Biochemist: A phenylalanine juts from the end of a helix in our target, a STAS/SEC14 domain-containing protein from Gemmatimonadota, and a 67-residue minibinder is modelled against it.

The target sequence is MPLAETPPRVRFIEHAGARILLIDLSHLQNEADILEQIERVRELVARQPPASVRTLSNVTGARYSPPVMDALKKLTVHNKPYVTAAAVVGMAGVHKVLFRAVLLFSRRVMESFDDLEPAKEWLAKQS

The starting binder is QFFFFFFDVEDEEAAKLMQKVFEAYNSSGGSSEEIYEALEELLKYFEEEVPDEELIELIKDLIKEFQ

Predicted complex (target, then binder):
């Protein structure tokens, strides 16, 4: 079977001249698979200069378990000195309400979106 | 210590109430009544202390799904 060009879920992409770290967790239901992607993010970000990373996280249809939530919290603490702007796509229901509430208190440059393209456009305009 | 859903939330009471909603919703066997009660507490806090009209309406709309 020839290899399809299936890009990794965690990778840098380019949009309108801006370099964006795509963190694609969409439709992941398996805890171990999600934790694996989180570790890949941590490793990639650790190699970047401080204040040099813009993230685009797609969480559409992703499942949140207590271990995943704990890992995501640790990741955001780890990423803080590297990330200058963060866009989150695909939160729904209770999670969307809670995330939007968090945005009222957070000092991070961060925004939520329903779709990827507006999120990419927003990130490209951030410094 | 409560986990604050990935981010620093400097309002300790808001963080506590949001955590309660999250736990009620994501627990195995969490009832619609438990989720409703947690959302009502969060709504009351936001109406009294953090008057963001858009968020308040989102909470009110969500509550209807659990009544």
């Amino acid at each position: 079977m020839p290899l399809a060009e299936t890009p990794p879920r965690v990778r840098f992409i380019e949009h309108a001249g801006a370099r964006i770290l795509l963190i694609d967790l969409s439709h992941l239901q398996n805890e171990a698979d999600i934790l694996e992607q989180i570790e890949r993010v941590r490793e990639l970000v650790a190699r970047q200069p401080p204040a040099s990373v813009r993230t685009l996280s797609n969480v559409t249809g992703a499942r949140y378990s207590p271990p995943v939530m704990d890992a995501l919290k640790k990741l955001t603490v780890h990423n803080k000195p590297y990330v200058t702007a963060a866009a989150v796509v695909g939160m729904a229901g209770v999670h969307k309400v809670l995330f939007r509430a968090v945005l009222l208190f957070s000092r991070r440059v961060m925004e939520s979106f329903d779709d990827l393209e507006p999120a990419k456009e927003w990130l490209a305009k951030q410094s | 210590q409560f986990f604050f859903f990935f981010f620093d939330v400097e309002d300790e009471e808001a963080a506590k109430l949001m955590q309660k909603v999250f736990e009620a919703y994501n627990s195995s066997g969490g009832s619609s009544e438990e989720i409703y009660e947690a959302l009502e507490e969060l709504l009351k806090y936001f109406e009294e202390e953090v008057p963001d009209e858009e968020l308040i309406e989102l909470i009110k709309d969500l509550i209807k799904e659990f009544q």

Structural biologist: That is target Phe105, bordered by binder Val9, Ala14 and Phe46. The structures here are computed rather than measured, so read every effect on binding as a prediction.

Biochemist: Each step edits the best design so far. What do Q1S, F22I and N26H do?

Structural biologist: The modelled interface improves, and all three carry forward. In binder helix 2, His26 settles against target Tyr64 and Met69, whereas Asn26 only grazed His95. Ile22 keeps target Met69 and Leu98 but gives up His95, and terminal Ser1 brushes target Lys73. The histidine's new packing may help, though no edit is isolated.

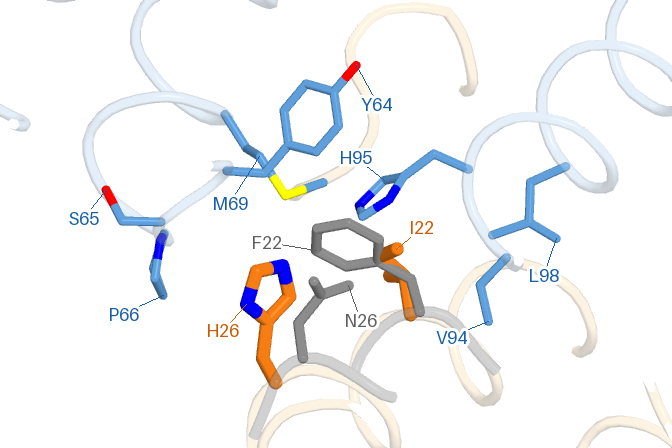
F22I and N26H near target Tyr64, Met69, His95 and Leu98, with old side chains gray, new ones orange and target residues blue. Throughout, dashed lines are the polar contacts of just the one model drawn; the description keeps to bonds found in a majority of the models.

Biochemist: What about F3L, F5I and L42G?

Structural biologist: The predicted effect is strongly negative, with no reliable placement of the binder. In helix 1, Phe3 and Phe5 lay against target Phe99 and Val102, among others, while helix 3's Leu42 skimmed target Leu98. Smaller side chains may pack less well, and glycine may loosen the helix.

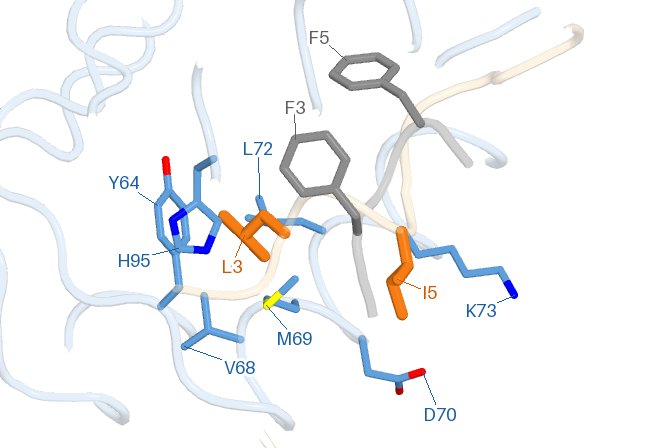
F3L and F5I laid onto the earlier pose, near target Met69, Leu72 and Lys73.

Biochemist: And M18I alone?

Structural biologist: It is expected to be a much weaker binder. Met18, in helix 2, touches target Leu98 and Ala101; isoleucine keeps both and adds Val102, while binder Phe3 loses contacts. Perhaps a rigid, branched side chain fits here less well than flexible methionine.

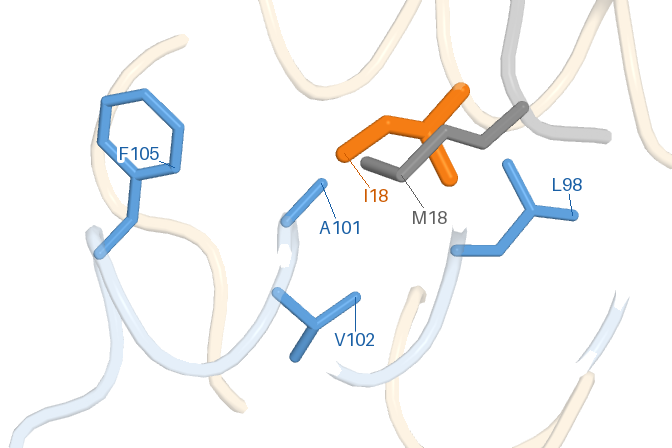
M18I beside target Leu98, Ala101, Val102 and Phe105.

Biochemist: How does I59P fare?

Structural biologist: It is predicted to destabilize the complex severely, leaving no trustworthy pose. Ile59 only grazed target Val97, so the likelier cause is proline breaking the backbone hydrogen bonding of helix 4.

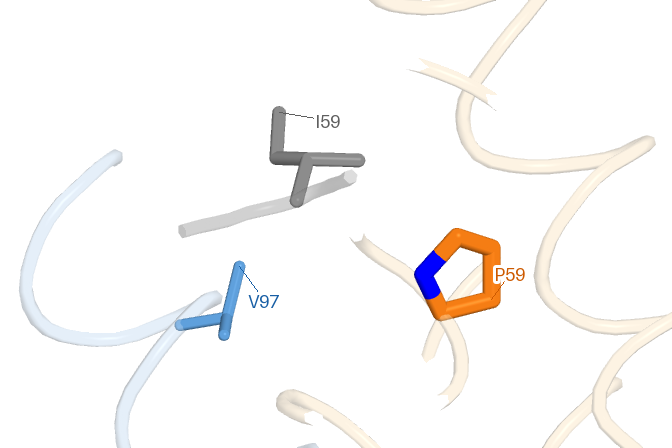
I59P laid onto the earlier pose, beside target Val97.

Biochemist: What follows from V9A, E10N and M18F?

Structural biologist: The modelled interface deteriorates sharply, and no dependable arrangement emerges. In the binder's loop, Val9 met target Val102 and Phe105, and Glu10 formed a salt bridge with target Arg107. Lost packing, lost charge or crowding at position 18 could each contribute.

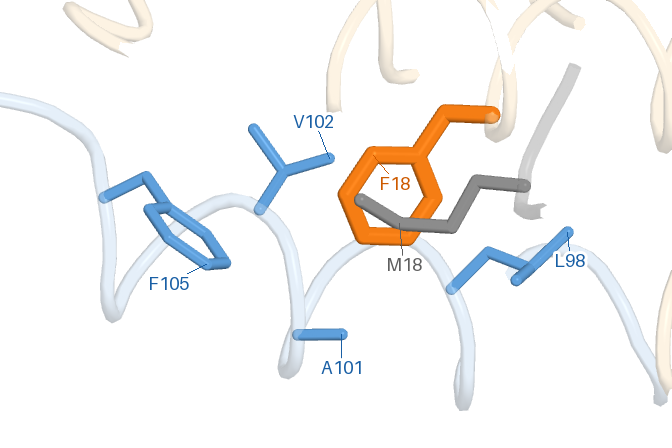
M18F with target Leu98, Ala101, Val102 and Phe105.

Biochemist: And F5L?

Structural biologist: The predicted effect is about neutral, so Phe5 stays. Leucine touches target Met69 in place of Phe99, Val102 and Met110, and binder Phe3 leaves target Met91, His95 and Leu98. Helix 1 may have several comparable ways to sit.

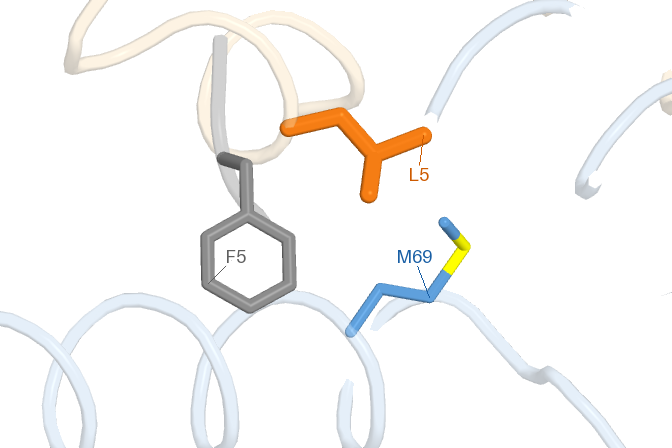
F5L near target Met69, with the old binder laid onto the new pose.

Biochemist: What does F2N do?

Structural biologist: This variant is expected to be a stronger binder and becomes the best design so far. Phe2, in the terminal loop, rested on target Met69; Asn2 has no lasting partner. However, binder Phe3 moves to target Lys73, and Phe4 gains target Leu98 and Val102. Removing a competing aromatic ring may let helix 1 settle better.

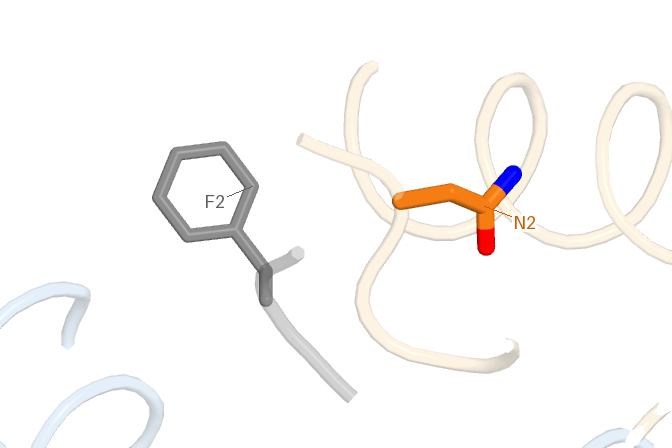
F2N, with the old binder laid onto the new pose and no target residue near enough to draw.

Biochemist: How about D8P, D11R and I22S?

Structural biologist: Together they are predicted to destabilize the complex. Proline removes the loop's salt bridges to target Lys80 and Arg108. Small, polar Ser22 loses target Met69 and scarcely reaches Leu98, while Arg11 retains target Phe105. Either loss could matter.

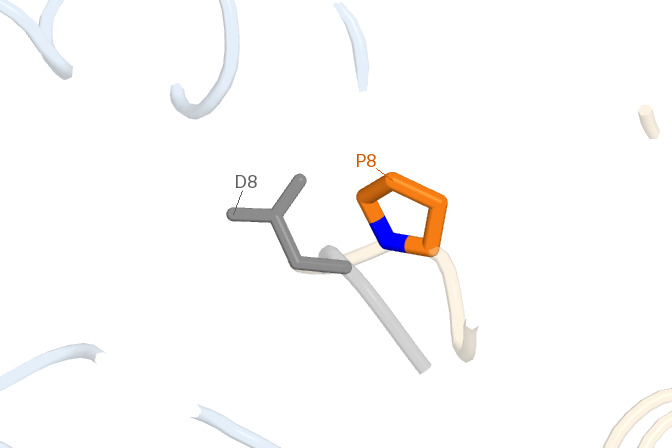
D8P, with the old binder laid onto the new pose and no target residue within drawing range.

Biochemist: And D8S, L42I and V50F?

Structural biologist: The modelled interface deteriorates greatly. Ser8 forfeits the same salt bridges, Ile42 loses a faint touch on target Leu98, and loop residue 50 still meets target Phe105. Binder Phe4 also leaves target Leu98 and Val102. Both steps suggest that Asp8's charge is useful, without isolating it.

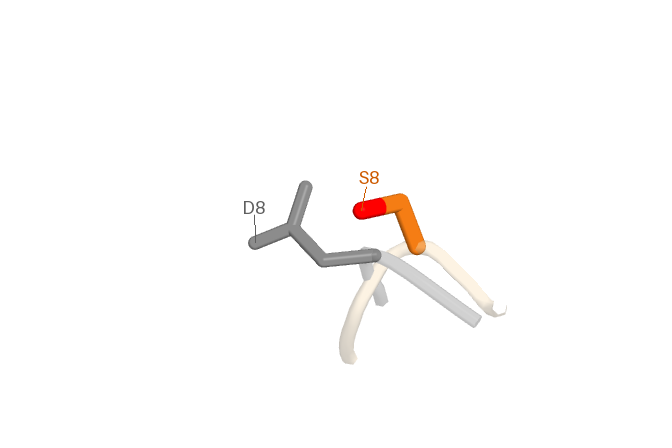
D8S, with the old binder laid onto the new pose and no target residue close enough to show.

Biochemist: What happens with F6M, M18E and L42R?

Structural biologist: A far weaker binder is expected, with no convincing pose. Phe6 lay against target Lys73 and Val77, with a backbone hydrogen bond to Arg108. Glu18 would bring charge against target Leu98, Ala101 and Val102, which is probably costly, and Arg42 might disturb the binder's fold.

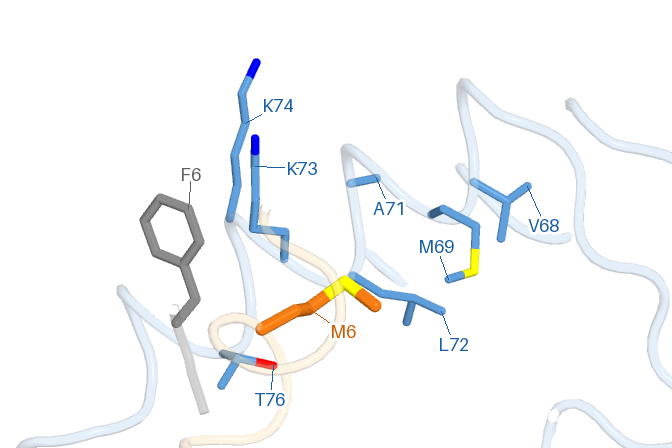
F6M laid onto the earlier pose, near target Met69, Leu72, Lys73 and Thr76.

Biochemist: What of F6L, F46M and F66L?

Structural biologist: The predicted effect is negative. Leu6 preserves the old contacts, but Met46 in helix 3 loses target Ala101, and Leu66 in helix 4 no longer holds target Val94. That points tentatively to the rings at 46 and 66.

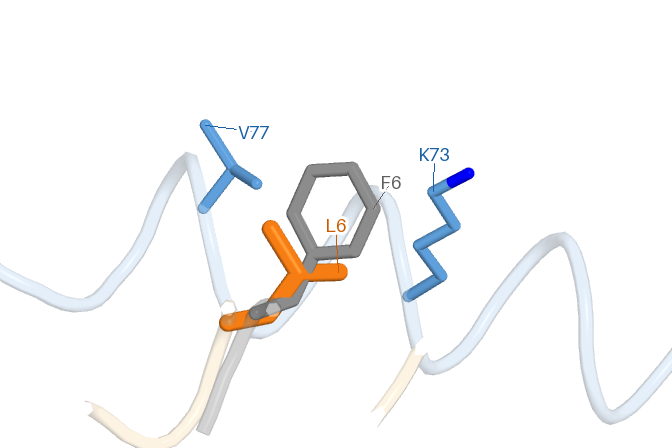
F6L beside target Lys73 and Val77.

Biochemist: And Q19E?

Structural biologist: It is predicted to destabilize the complex. Neither side chain at this helix 2 position steadily touches the target, and binder His26 even gains target Ser65. The contacts don't explain the result.

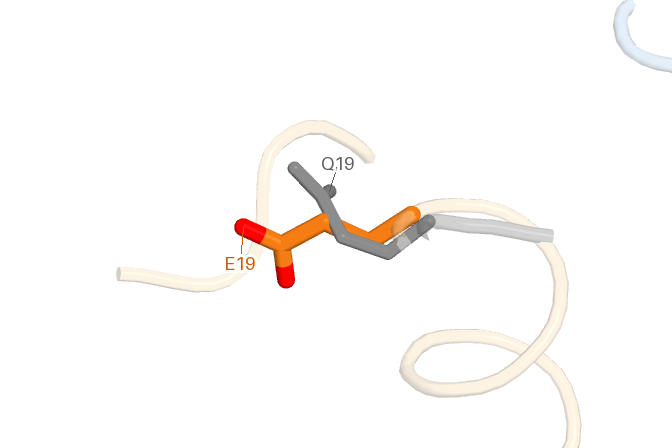
Q19E, with no target residue near enough to draw.

Biochemist: How do F6M, D11F and V21A turn out?

Structural biologist: Their predicted effect is heavily negative, and the binder's position becomes uncertain. Phe6 met target Lys73 and Val77, Asp11 met target Phe105, and Val21 in helix 2 covered target Leu98. Alanine may leave a gap, but the three effects can't be separated.

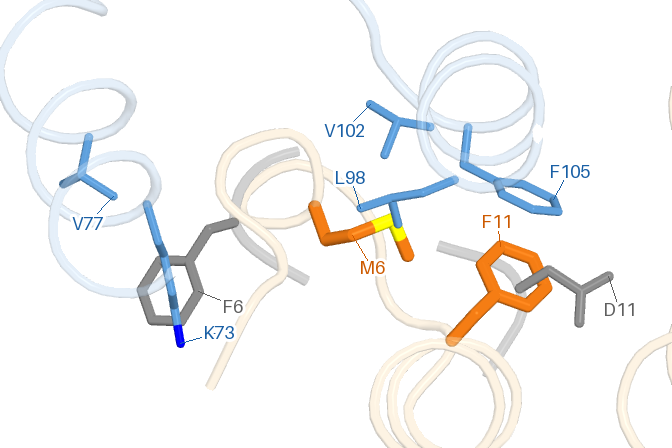
F6M and D11F with target Lys73, Val77, Val102 and Phe105.

Biochemist: What about F3L, L58Y and L62G?

Structural biologist: This is expected to be a much weaker binder, lacking a credible pose. Phe3 touched target Met69 and Lys73. In helix 4, Leu58 leaned on target Arg100, and Leu62 covered target Gly93, Val94 and Val97. Glycine removes that cover and may also weaken the helix.

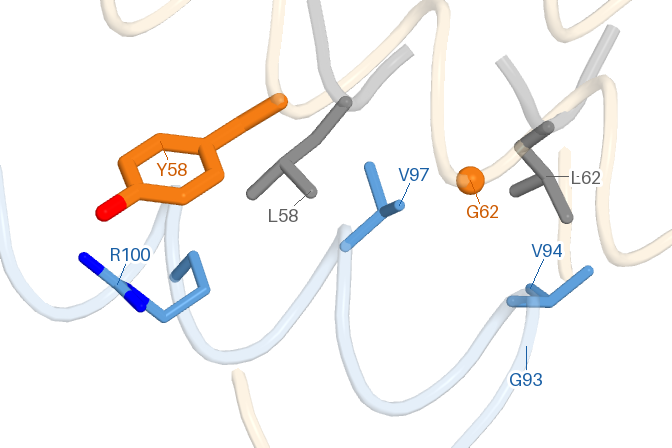
L62G and L58Y laid onto the earlier pose, by target Gly93, Val94, Val97 and Arg100.

Biochemist: And F6Y, V9I and D52L?

Structural biologist: The modelled interface deteriorates markedly, and the binder shifts. Residue 6 trades its former partners for target Phe99. In the loops, Ile9 keeps target Phe105 but loses Val102, and Leu52 lets go of target Leu104. Which edit drives the movement is unclear.

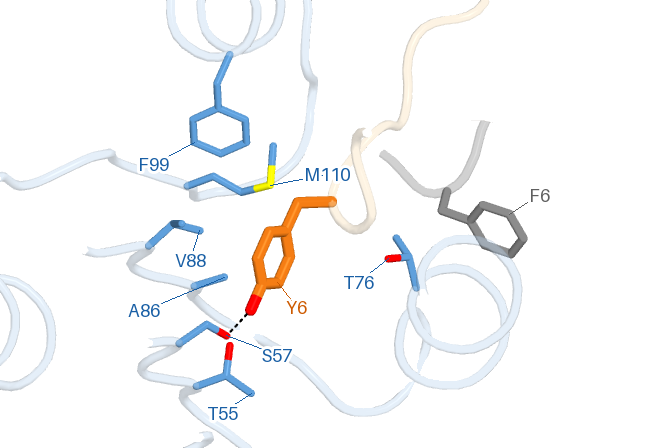
F6Y near target Thr76, Phe99 and Met110, with the old binder laid onto the new pose.

Biochemist: What comes of F3Y, Y45F and E65L?

Structural biologist: They are predicted to stabilize the complex, and all are kept. Tyr3 retains the packing against target Met69 and Lys73 and adds a hydrogen bond to the Met69 backbone, a plausible benefit of its hydroxyl. Binder positions 45 and 65, in helices 3 and 4, make no persistent target contact before or after, but could act through the fold.

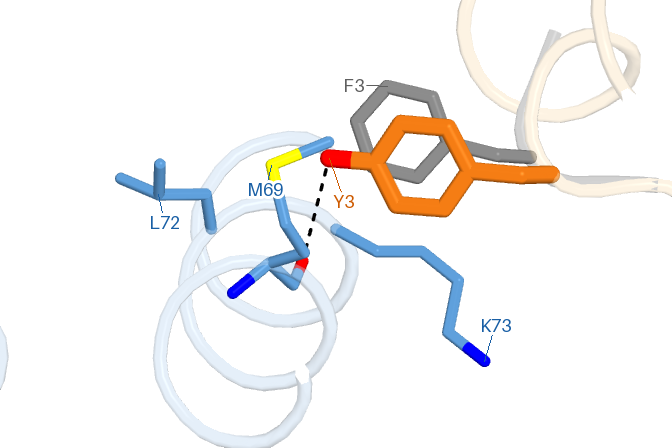
F3Y beside target Met69, Leu72 and Lys73.

Biochemist: And F6W?

Structural biologist: A weaker binder is expected. Tryptophan still touches target Lys73 and Val77, but the backbone hydrogen bond to Arg108 disappears, as does binder Tyr3's bond to target Met69. The larger ring may nudge helix 1 out of alignment.

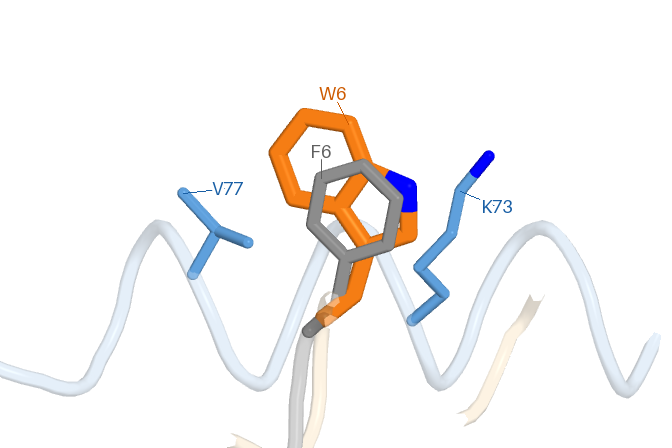
F6W beside target Lys73 and Val77.

Biochemist: Which design is best overall?

Structural biologist: The one carrying Q1S, F2N, F3Y, F22I, N26H, Y45F and E65L. It is expected to be a far stronger binder than the start, and its interface is modelled with confidence.

Its sequence is SNYFFFFDVEDEEAAKLMQKVIEAYHSSGGSSEEIYEALEELLKFFEEEVPDEELIELIKDLIKLFQ

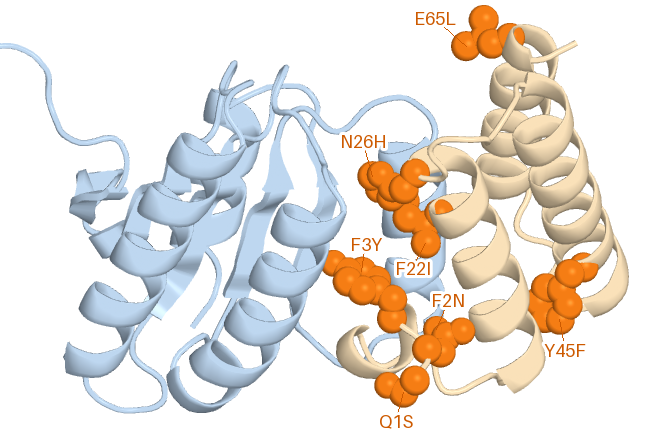
The whole final complex, with the target pale blue, the binder pale orange and side chains that differ from the start as orange spheres.

Biochemist: So what does this target want from a binder?

Structural biologist: The predictions favor hydrophobic cover along the target helix from Val94 to Phe105. Binder Phe4, Val9, Met18, Val21, Ile22, Phe46, Leu62 and Phe66 supply much of it, with methionine preferred to isoleucine at 18. Around that patch, they favor rings that both pack and hydrogen-bond: Tyr3 at target Met69 and His26 at target Tyr64. They also favor Phe6 against target Lys73 and Val77, acidic Asp8 facing target Arg108, and polar asparagine over phenylalanine at binder position 2.

Single edits argue against tryptophan at binder position 6, glutamate at 19 and proline at 59. With less certainty, grouped edits argue against charge or extra bulk at 18, smaller side chains at 21 and 22, and glycine in helices 3 and 4.